Single substitutions in a minibinder directed at a bacterial transcriptional regulator

Target, a bacterial transcriptional regulator or possibly one domain of it: MNKNDKLRACYQHCCLKYISNSFMTNQSLRERFRIPVKNAAVISRIIKETITEGLIKELDDKNRSRKFTKYIPYWA

Starting binder, a minibinder of 76 residues: SDADELRRLLRRERRLFDAINDIIANRPAAGDVTPEAADDLRRTYAEQLQAEEEIRQFLAKHPDPELARIYRESQQ

The site is a mostly helical surface running from target Asp5 through Gln12 to the nonpolar Cys15, Leu16 and Ile19, joined by target Met1, Arg32, Arg34 and Trp75. In the starting design, binder helix 1 lies along the stretch from target Asp5 to Cys15 and reaches Trp75. Helix 2 faces target Leu16, Ile19, Arg32 and Arg34, and the end of helix 3 meets the target's N terminus.

Every structure and every effect on binding described here is predicted by computation, not measured. Each mutant is made from, and compared with, the best design so far, called the incumbent.

(1) p.Asp18Asn is predicted to improve binding greatly, and the mutant becomes the incumbent. Neither side chain at this helix 1 position keeps a stable contact with the target. Elsewhere, binder Tyr45 gains packing against target Gln12, and binder Gln75 forms a main-chain hydrogen bond with target Asn2. Removing a negative charge may help indirectly, but the contacts do not establish how.

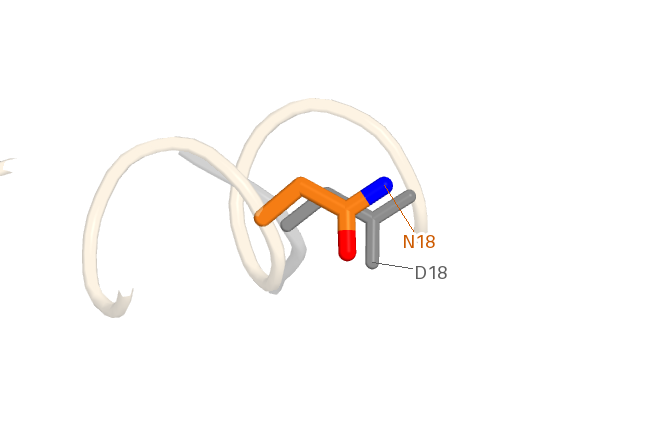
Close-up of p.Asp18Asn, with the old side chain gray and the new one orange; target residues, blue in other close-ups, are too distant to be drawn. Here and below, any dashes link polar atoms that lie close in one sampled model; the text counts only contacts that most of the models share.

(2) p.Phe17His is predicted to be very harmful and is discarded. Binder Phe17, in helix 1, lies across target Asp5, Arg8, Ala9 and Gln12, and its backbone hydrogen-bonds to that glutamine. The histidine mutant cannot be placed reliably, so its contacts are unknown. A smaller, more polar ring may cover this stretch of helix poorly.

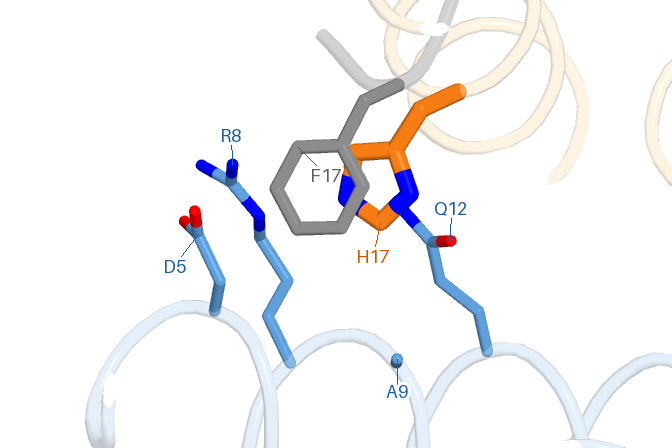
The p.Phe17His substitution beside target Asp5, Arg8, Ala9 and Gln12.

(3) p.Ala38Asn is predicted to be harmless but brings no gain, so the incumbent stays. In helix 2, alanine only grazes target Ile19, whereas asparagine rests against it. Binder Arg42 gains a hydrogen bond to the backbone of target Ile19, while binder Arg27 loses one to target Tyr74, and these changes may cancel.

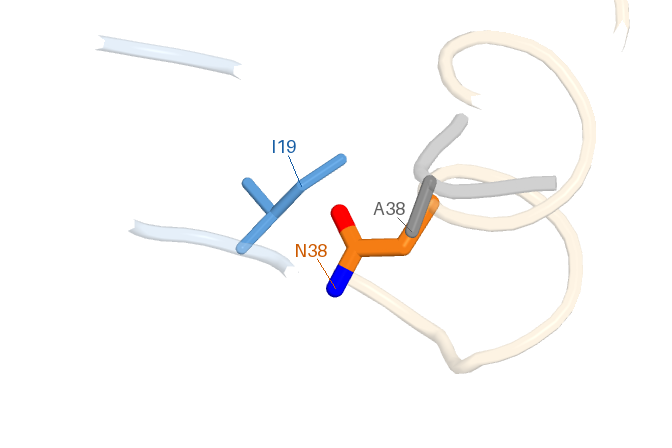
The p.Ala38Asn substitution beside target Ile19.

(4) The p.Tyr45Gln mutant is predicted to bind far worse and is not kept. From helix 2, binder Tyr45 touches target Gln12, His13, Leu16 and Arg32 and hydrogen-bonds to the arginine. Glutamine retains only the contact with Leu16. A new hydrogen bond from binder Gln48 to target Arg32 apparently cannot replace a broad ring that spans the middle of the site.

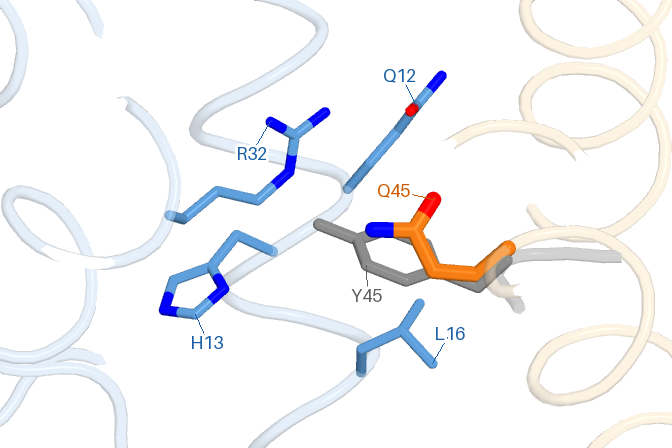
The p.Tyr45Gln substitution with target Gln12, His13, Leu16 and Arg32.

(5) By the score, p.Arg56Glu is far inferior, and arginine is retained. Binder Arg56, in helix 2, lies against target Arg34 despite their shared positive charge. Glutamate replaces this contact with a salt bridge, which looks favorable, so the contacts do not readily explain the result. Arginines can stack through their flat guanidinium groups, and such packing may matter more here than charge pairing.

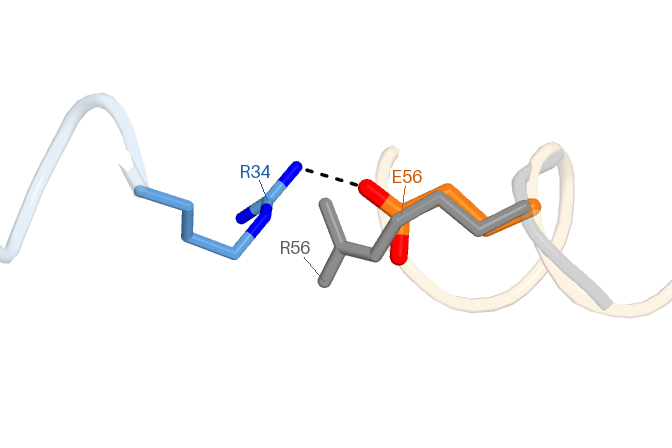
The p.Arg56Glu substitution beside target Arg34.

(6) p.Phe17Trp is predicted to impair binding severely and is dropped. Tryptophan still covers target Asp5, Arg8, Ala9 and Gln12, and binder Asn21 gains contact with target Arg8, but the backbone hydrogen bond to target Gln12 disappears. The larger ring plausibly shifts how helix 1 sits against the target.

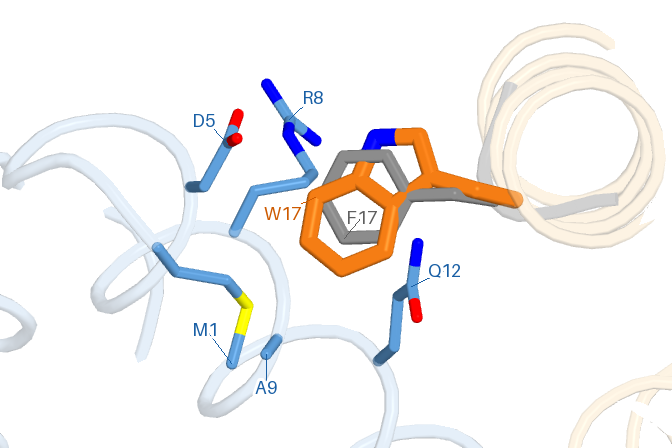
The p.Phe17Trp substitution with target Met1, Asp5, Arg8, Ala9 and Gln12.

(7) With p.Phe17Leu, the design is predicted to bind much worse, and phenylalanine stays. No dependable model of the complex emerges to show what becomes of the contacts from target Asp5 to Gln12. Together with histidine and tryptophan, leucine suggests that neither hydrophobicity nor a ring is enough, and that this surface suits the size and shape of phenylalanine.

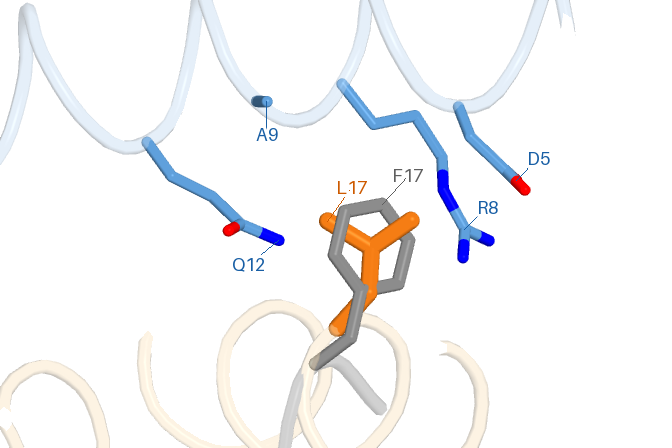
The p.Phe17Leu substitution with target Asp5, Arg8, Ala9 and Gln12.

(8) p.Gln48Tyr is predicted to be helpful and joins Asn18 in the incumbent. Glutamine at this helix 2 position only brushes target Arg32, and tyrosine makes similarly light contact with target Met1, Gln12 and Arg32. Binder Asn21 gains packing against target Arg8, while binder Tyr45 loses its packing against target Arg32. The ring may partly fill a gap, although such marginal contacts leave the reason uncertain.

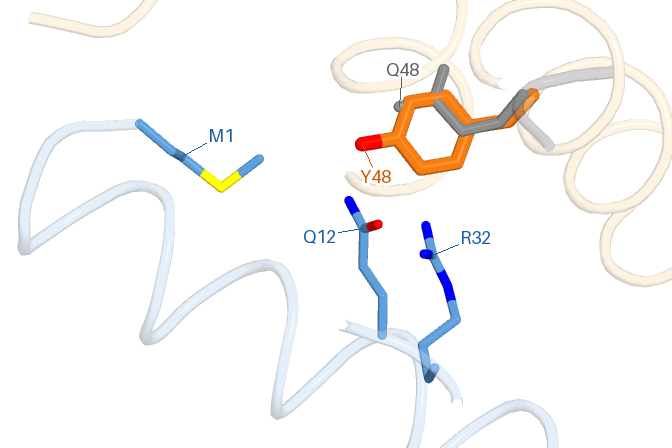
The p.Gln48Tyr substitution with target Met1, Gln12 and Arg32.

(9) p.Gln76Asn leaves predicted binding about the same and is not adopted. The binder's last residue skims target Asn2 with either amide, so shortening the side chain appears to matter little.

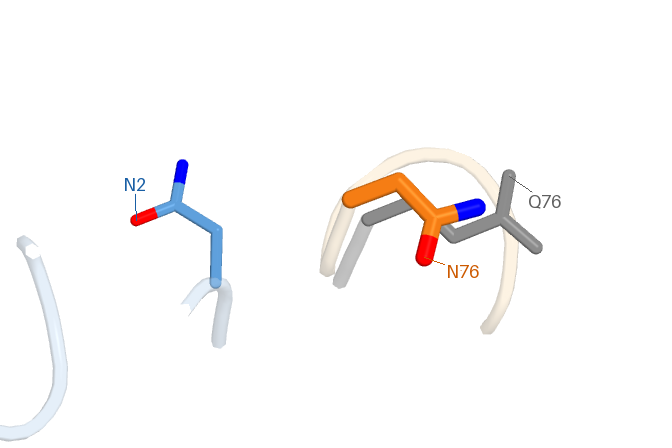
The p.Gln76Asn substitution beside target Asn2.

(10) p.Glu52Ala is predicted to be strongly harmful and is rejected. Binder Glu52, in helix 2, forms a salt bridge with target Arg32. Alanine has neither the charge nor the reach for this, and the mutant's placement on the target is uncertain. The ion pair probably helps to anchor helix 2.

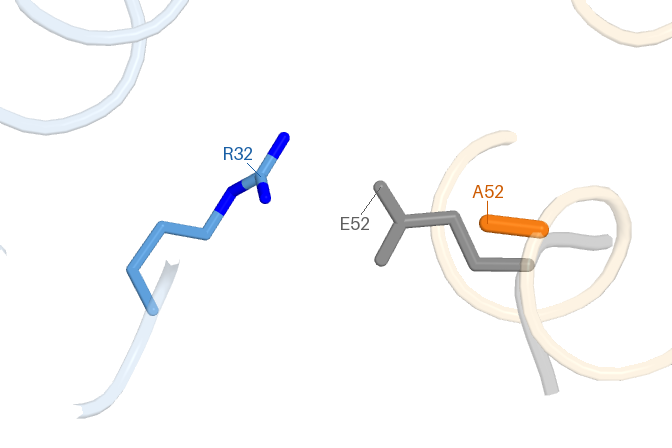
The p.Glu52Ala substitution beside target Arg32.

(11) The p.Pro28Leu mutant is predicted to bind better and becomes the incumbent, keeping Asn18 and Tyr48. Proline, near the end of helix 1, has no lasting target contact, whereas leucine nestles against target Ile19 and Trp75. Binder Ala29 now meets target Trp75, binder Leu41 reaches target Leu16, and binder Arg42 hydrogen-bonds to the backbone of target Ile19. In exchange, binder Arg27 releases target Tyr74 and Trp75, and binder Val33 leaves target Ile19. Better coverage of this hydrophobic patch is a likely cause, though removing proline may also let the backbone adjust.

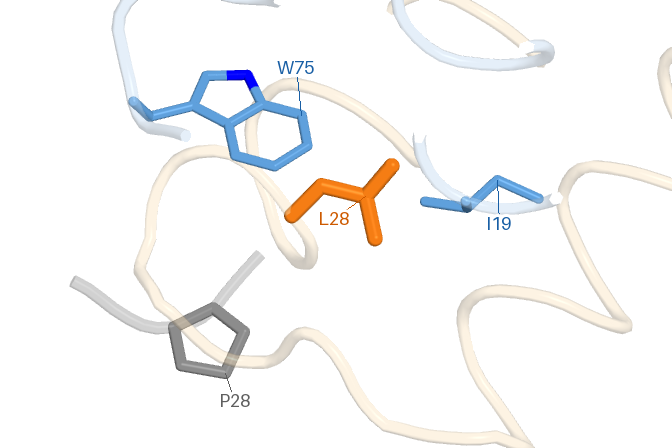
The p.Pro28Leu substitution with target Ile19 and Trp75, the old binder superimposed on the new pose.

(12) p.Leu28Tyr is inferior by the score, so leucine remains. Tyrosine also contacts target Ile19 and Trp75, but binder Ala38 loses target Ile19, and binder Leu41 loses target Cys15 and Leu16. The bulkier ring may prop the neighboring part of helix 2 away from the target.

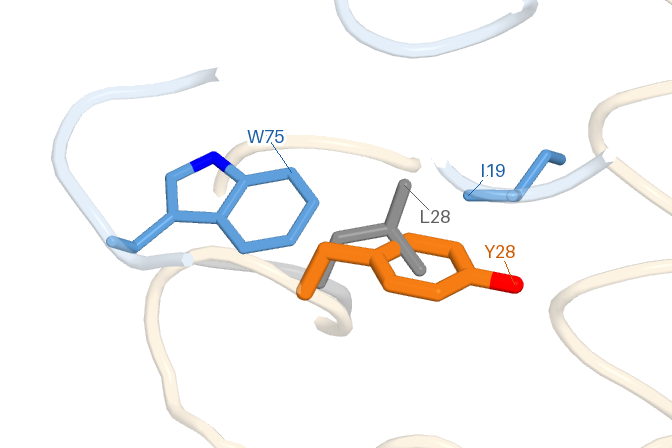
The p.Leu28Tyr substitution with target Ile19 and Trp75.

(13) p.Ala38Ser is predicted to be harmless, without displacing the incumbent. Binder Ala38 by now sits against target Ile19, and serine does likewise. As with asparagine earlier, the position seems to tolerate a modest polar side chain without profiting from it.

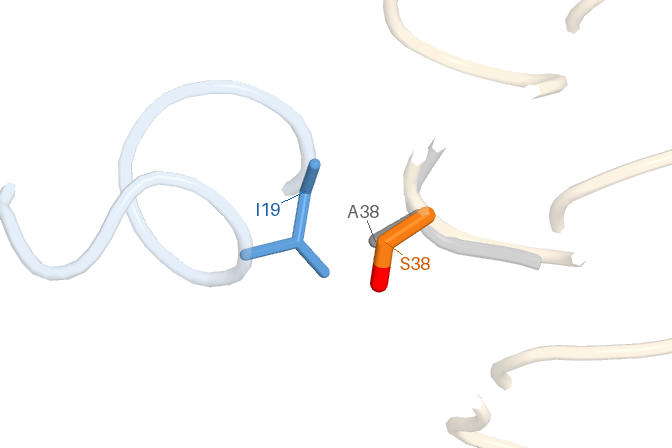
The p.Ala38Ser substitution beside target Ile19.

(14) The p.Gln76Asp mutant is about level with the incumbent by the score and is set aside. Aspartate, like glutamine, has only glancing contact with target Asn2, although binder Gln75 stops packing against target Met1. A negative side chain at the binder's tip seems to be of little consequence.

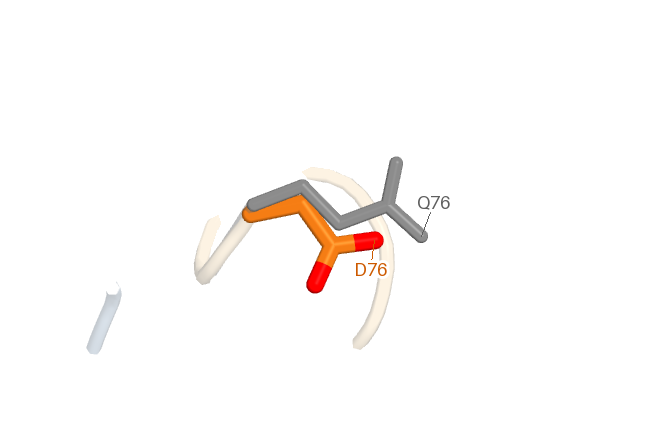
The p.Gln76Asp substitution, with no target residue near enough to be drawn.

(15) p.Leu49Glu is predicted neither to improve nor to impair binding appreciably, and leucine is kept. In helix 2, nonpolar contact with target Arg32 gives way to a salt bridge, and binder Tyr45 regains packing against the same arginine. The cost of desolvating a carboxylate may offset these gains, especially as binder Glu52 already supplies a countercharge.

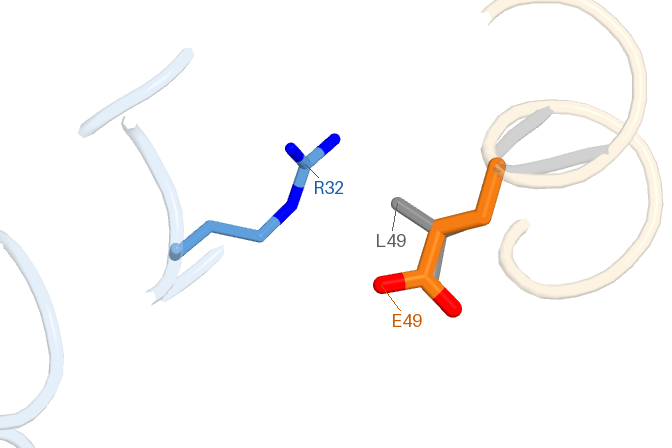
The p.Leu49Glu substitution beside target Arg32.

(16) p.Leu41Trp is predicted to impair binding greatly and is discarded. Binder Leu41, in helix 2, fits against target Cys15, Leu16 and Ile19, of which tryptophan keeps only Ile19. Binder Phe17 also loses its backbone hydrogen bond to target Gln12, and binder Arg42 its packing against target Ile19. The indole seems too wide for this space, disturbing helix 1 as well.

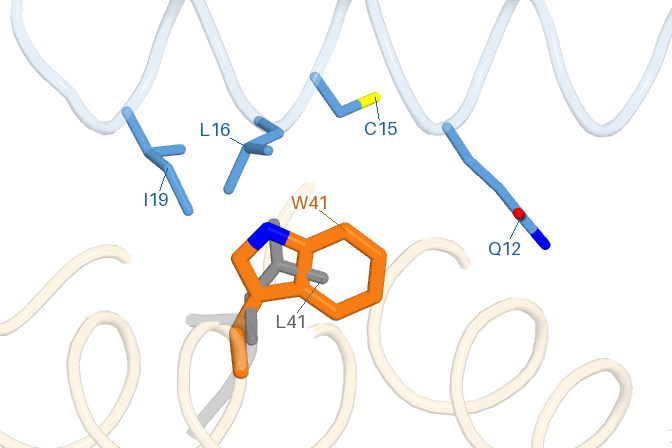
The p.Leu41Trp substitution with target Gln12, Cys15, Leu16 and Ile19.

(17) The p.Leu41Tyr mutant is predicted to bind about as well as the incumbent, which stays. Tyrosine preserves the contacts with target Cys15, Leu16 and Ile19 and adds a hydrogen bond to the backbone of target Gln12. Binder Tyr45 gains target His13, while binder Arg42 loses packing against target Ile19. A single ring apparently fits where tryptophan does not, though the added bond yields no net advantage.

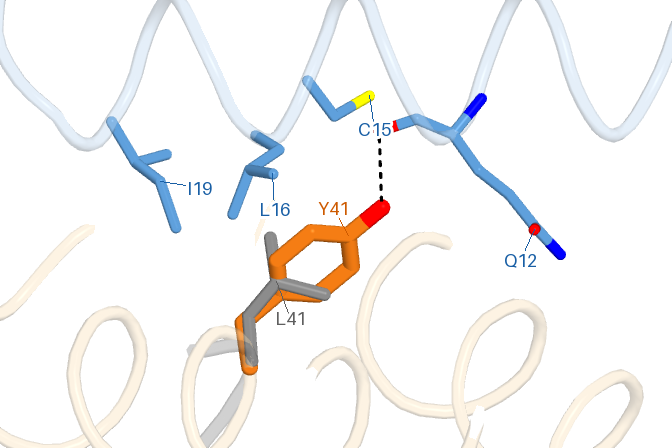
The p.Leu41Tyr substitution with target Gln12, Cys15, Leu16 and Ile19.

(18) p.Ala19Gln is predicted to be harmless and is not carried forward. Neither residue at this position in binder helix 1 engages the target consistently, which fits the lack of effect.

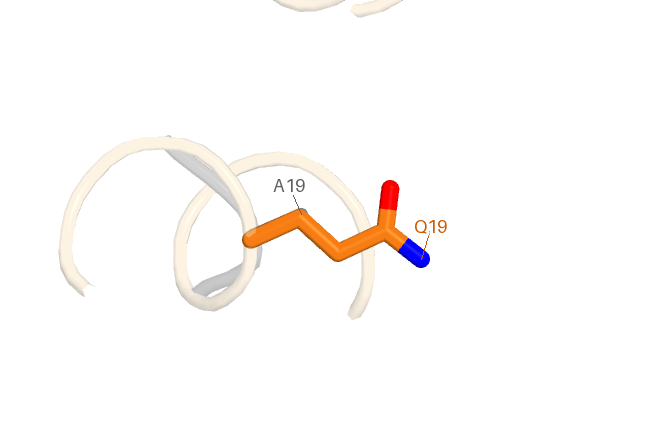
The p.Ala19Gln substitution, with no target residue near enough to be drawn.

The best design overall is p.Asp18Asn/p.Pro28Leu/p.Gln48Tyr. It is predicted to bind far better than the starting binder, and its interface is modelled with confidence.

Final sequence: SDADELRRLLRRERRLFNAINDIIANRLAAGDVTPEAADDLRRTYAEYLQAEEEIRQFLAKHPDPELARIYRESQQ

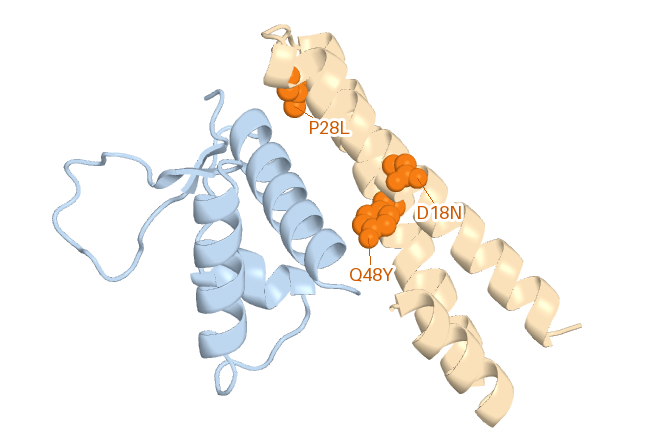
The whole final complex, with the target pale blue, the binder pale orange and the side chains that differ from the start as orange spheres.

For this target, the predictions favor a binder built around Phe17, lying across the target helix from Asp5 to Gln12, and Tyr45, linking target Gln12 and Leu16 to Arg32. They also favor a carboxylate at binder position 52 to pair with target Arg32, and arginine over glutamate at position 56 against target Arg34. The nonpolar patch of target Cys15, Leu16, Ile19 and Trp75 is best served by leucine at binder position 28 and leucine or tyrosine at 41. Binder Asn18 and Tyr48 are preferred too, for less evident reasons, while positions 19, 38, 49 and 76 tolerate the alternatives tried.

The predictions argue against replacing binder Phe17, trimming Tyr45 or Glu52, or crowding the nonpolar patch with tyrosine at 28 or tryptophan at 41. They favor close fit over simply adding polar bonds, since neither a new salt bridge from binder position 49 or 56 nor a new hydrogen bond from 41 improves predicted binding.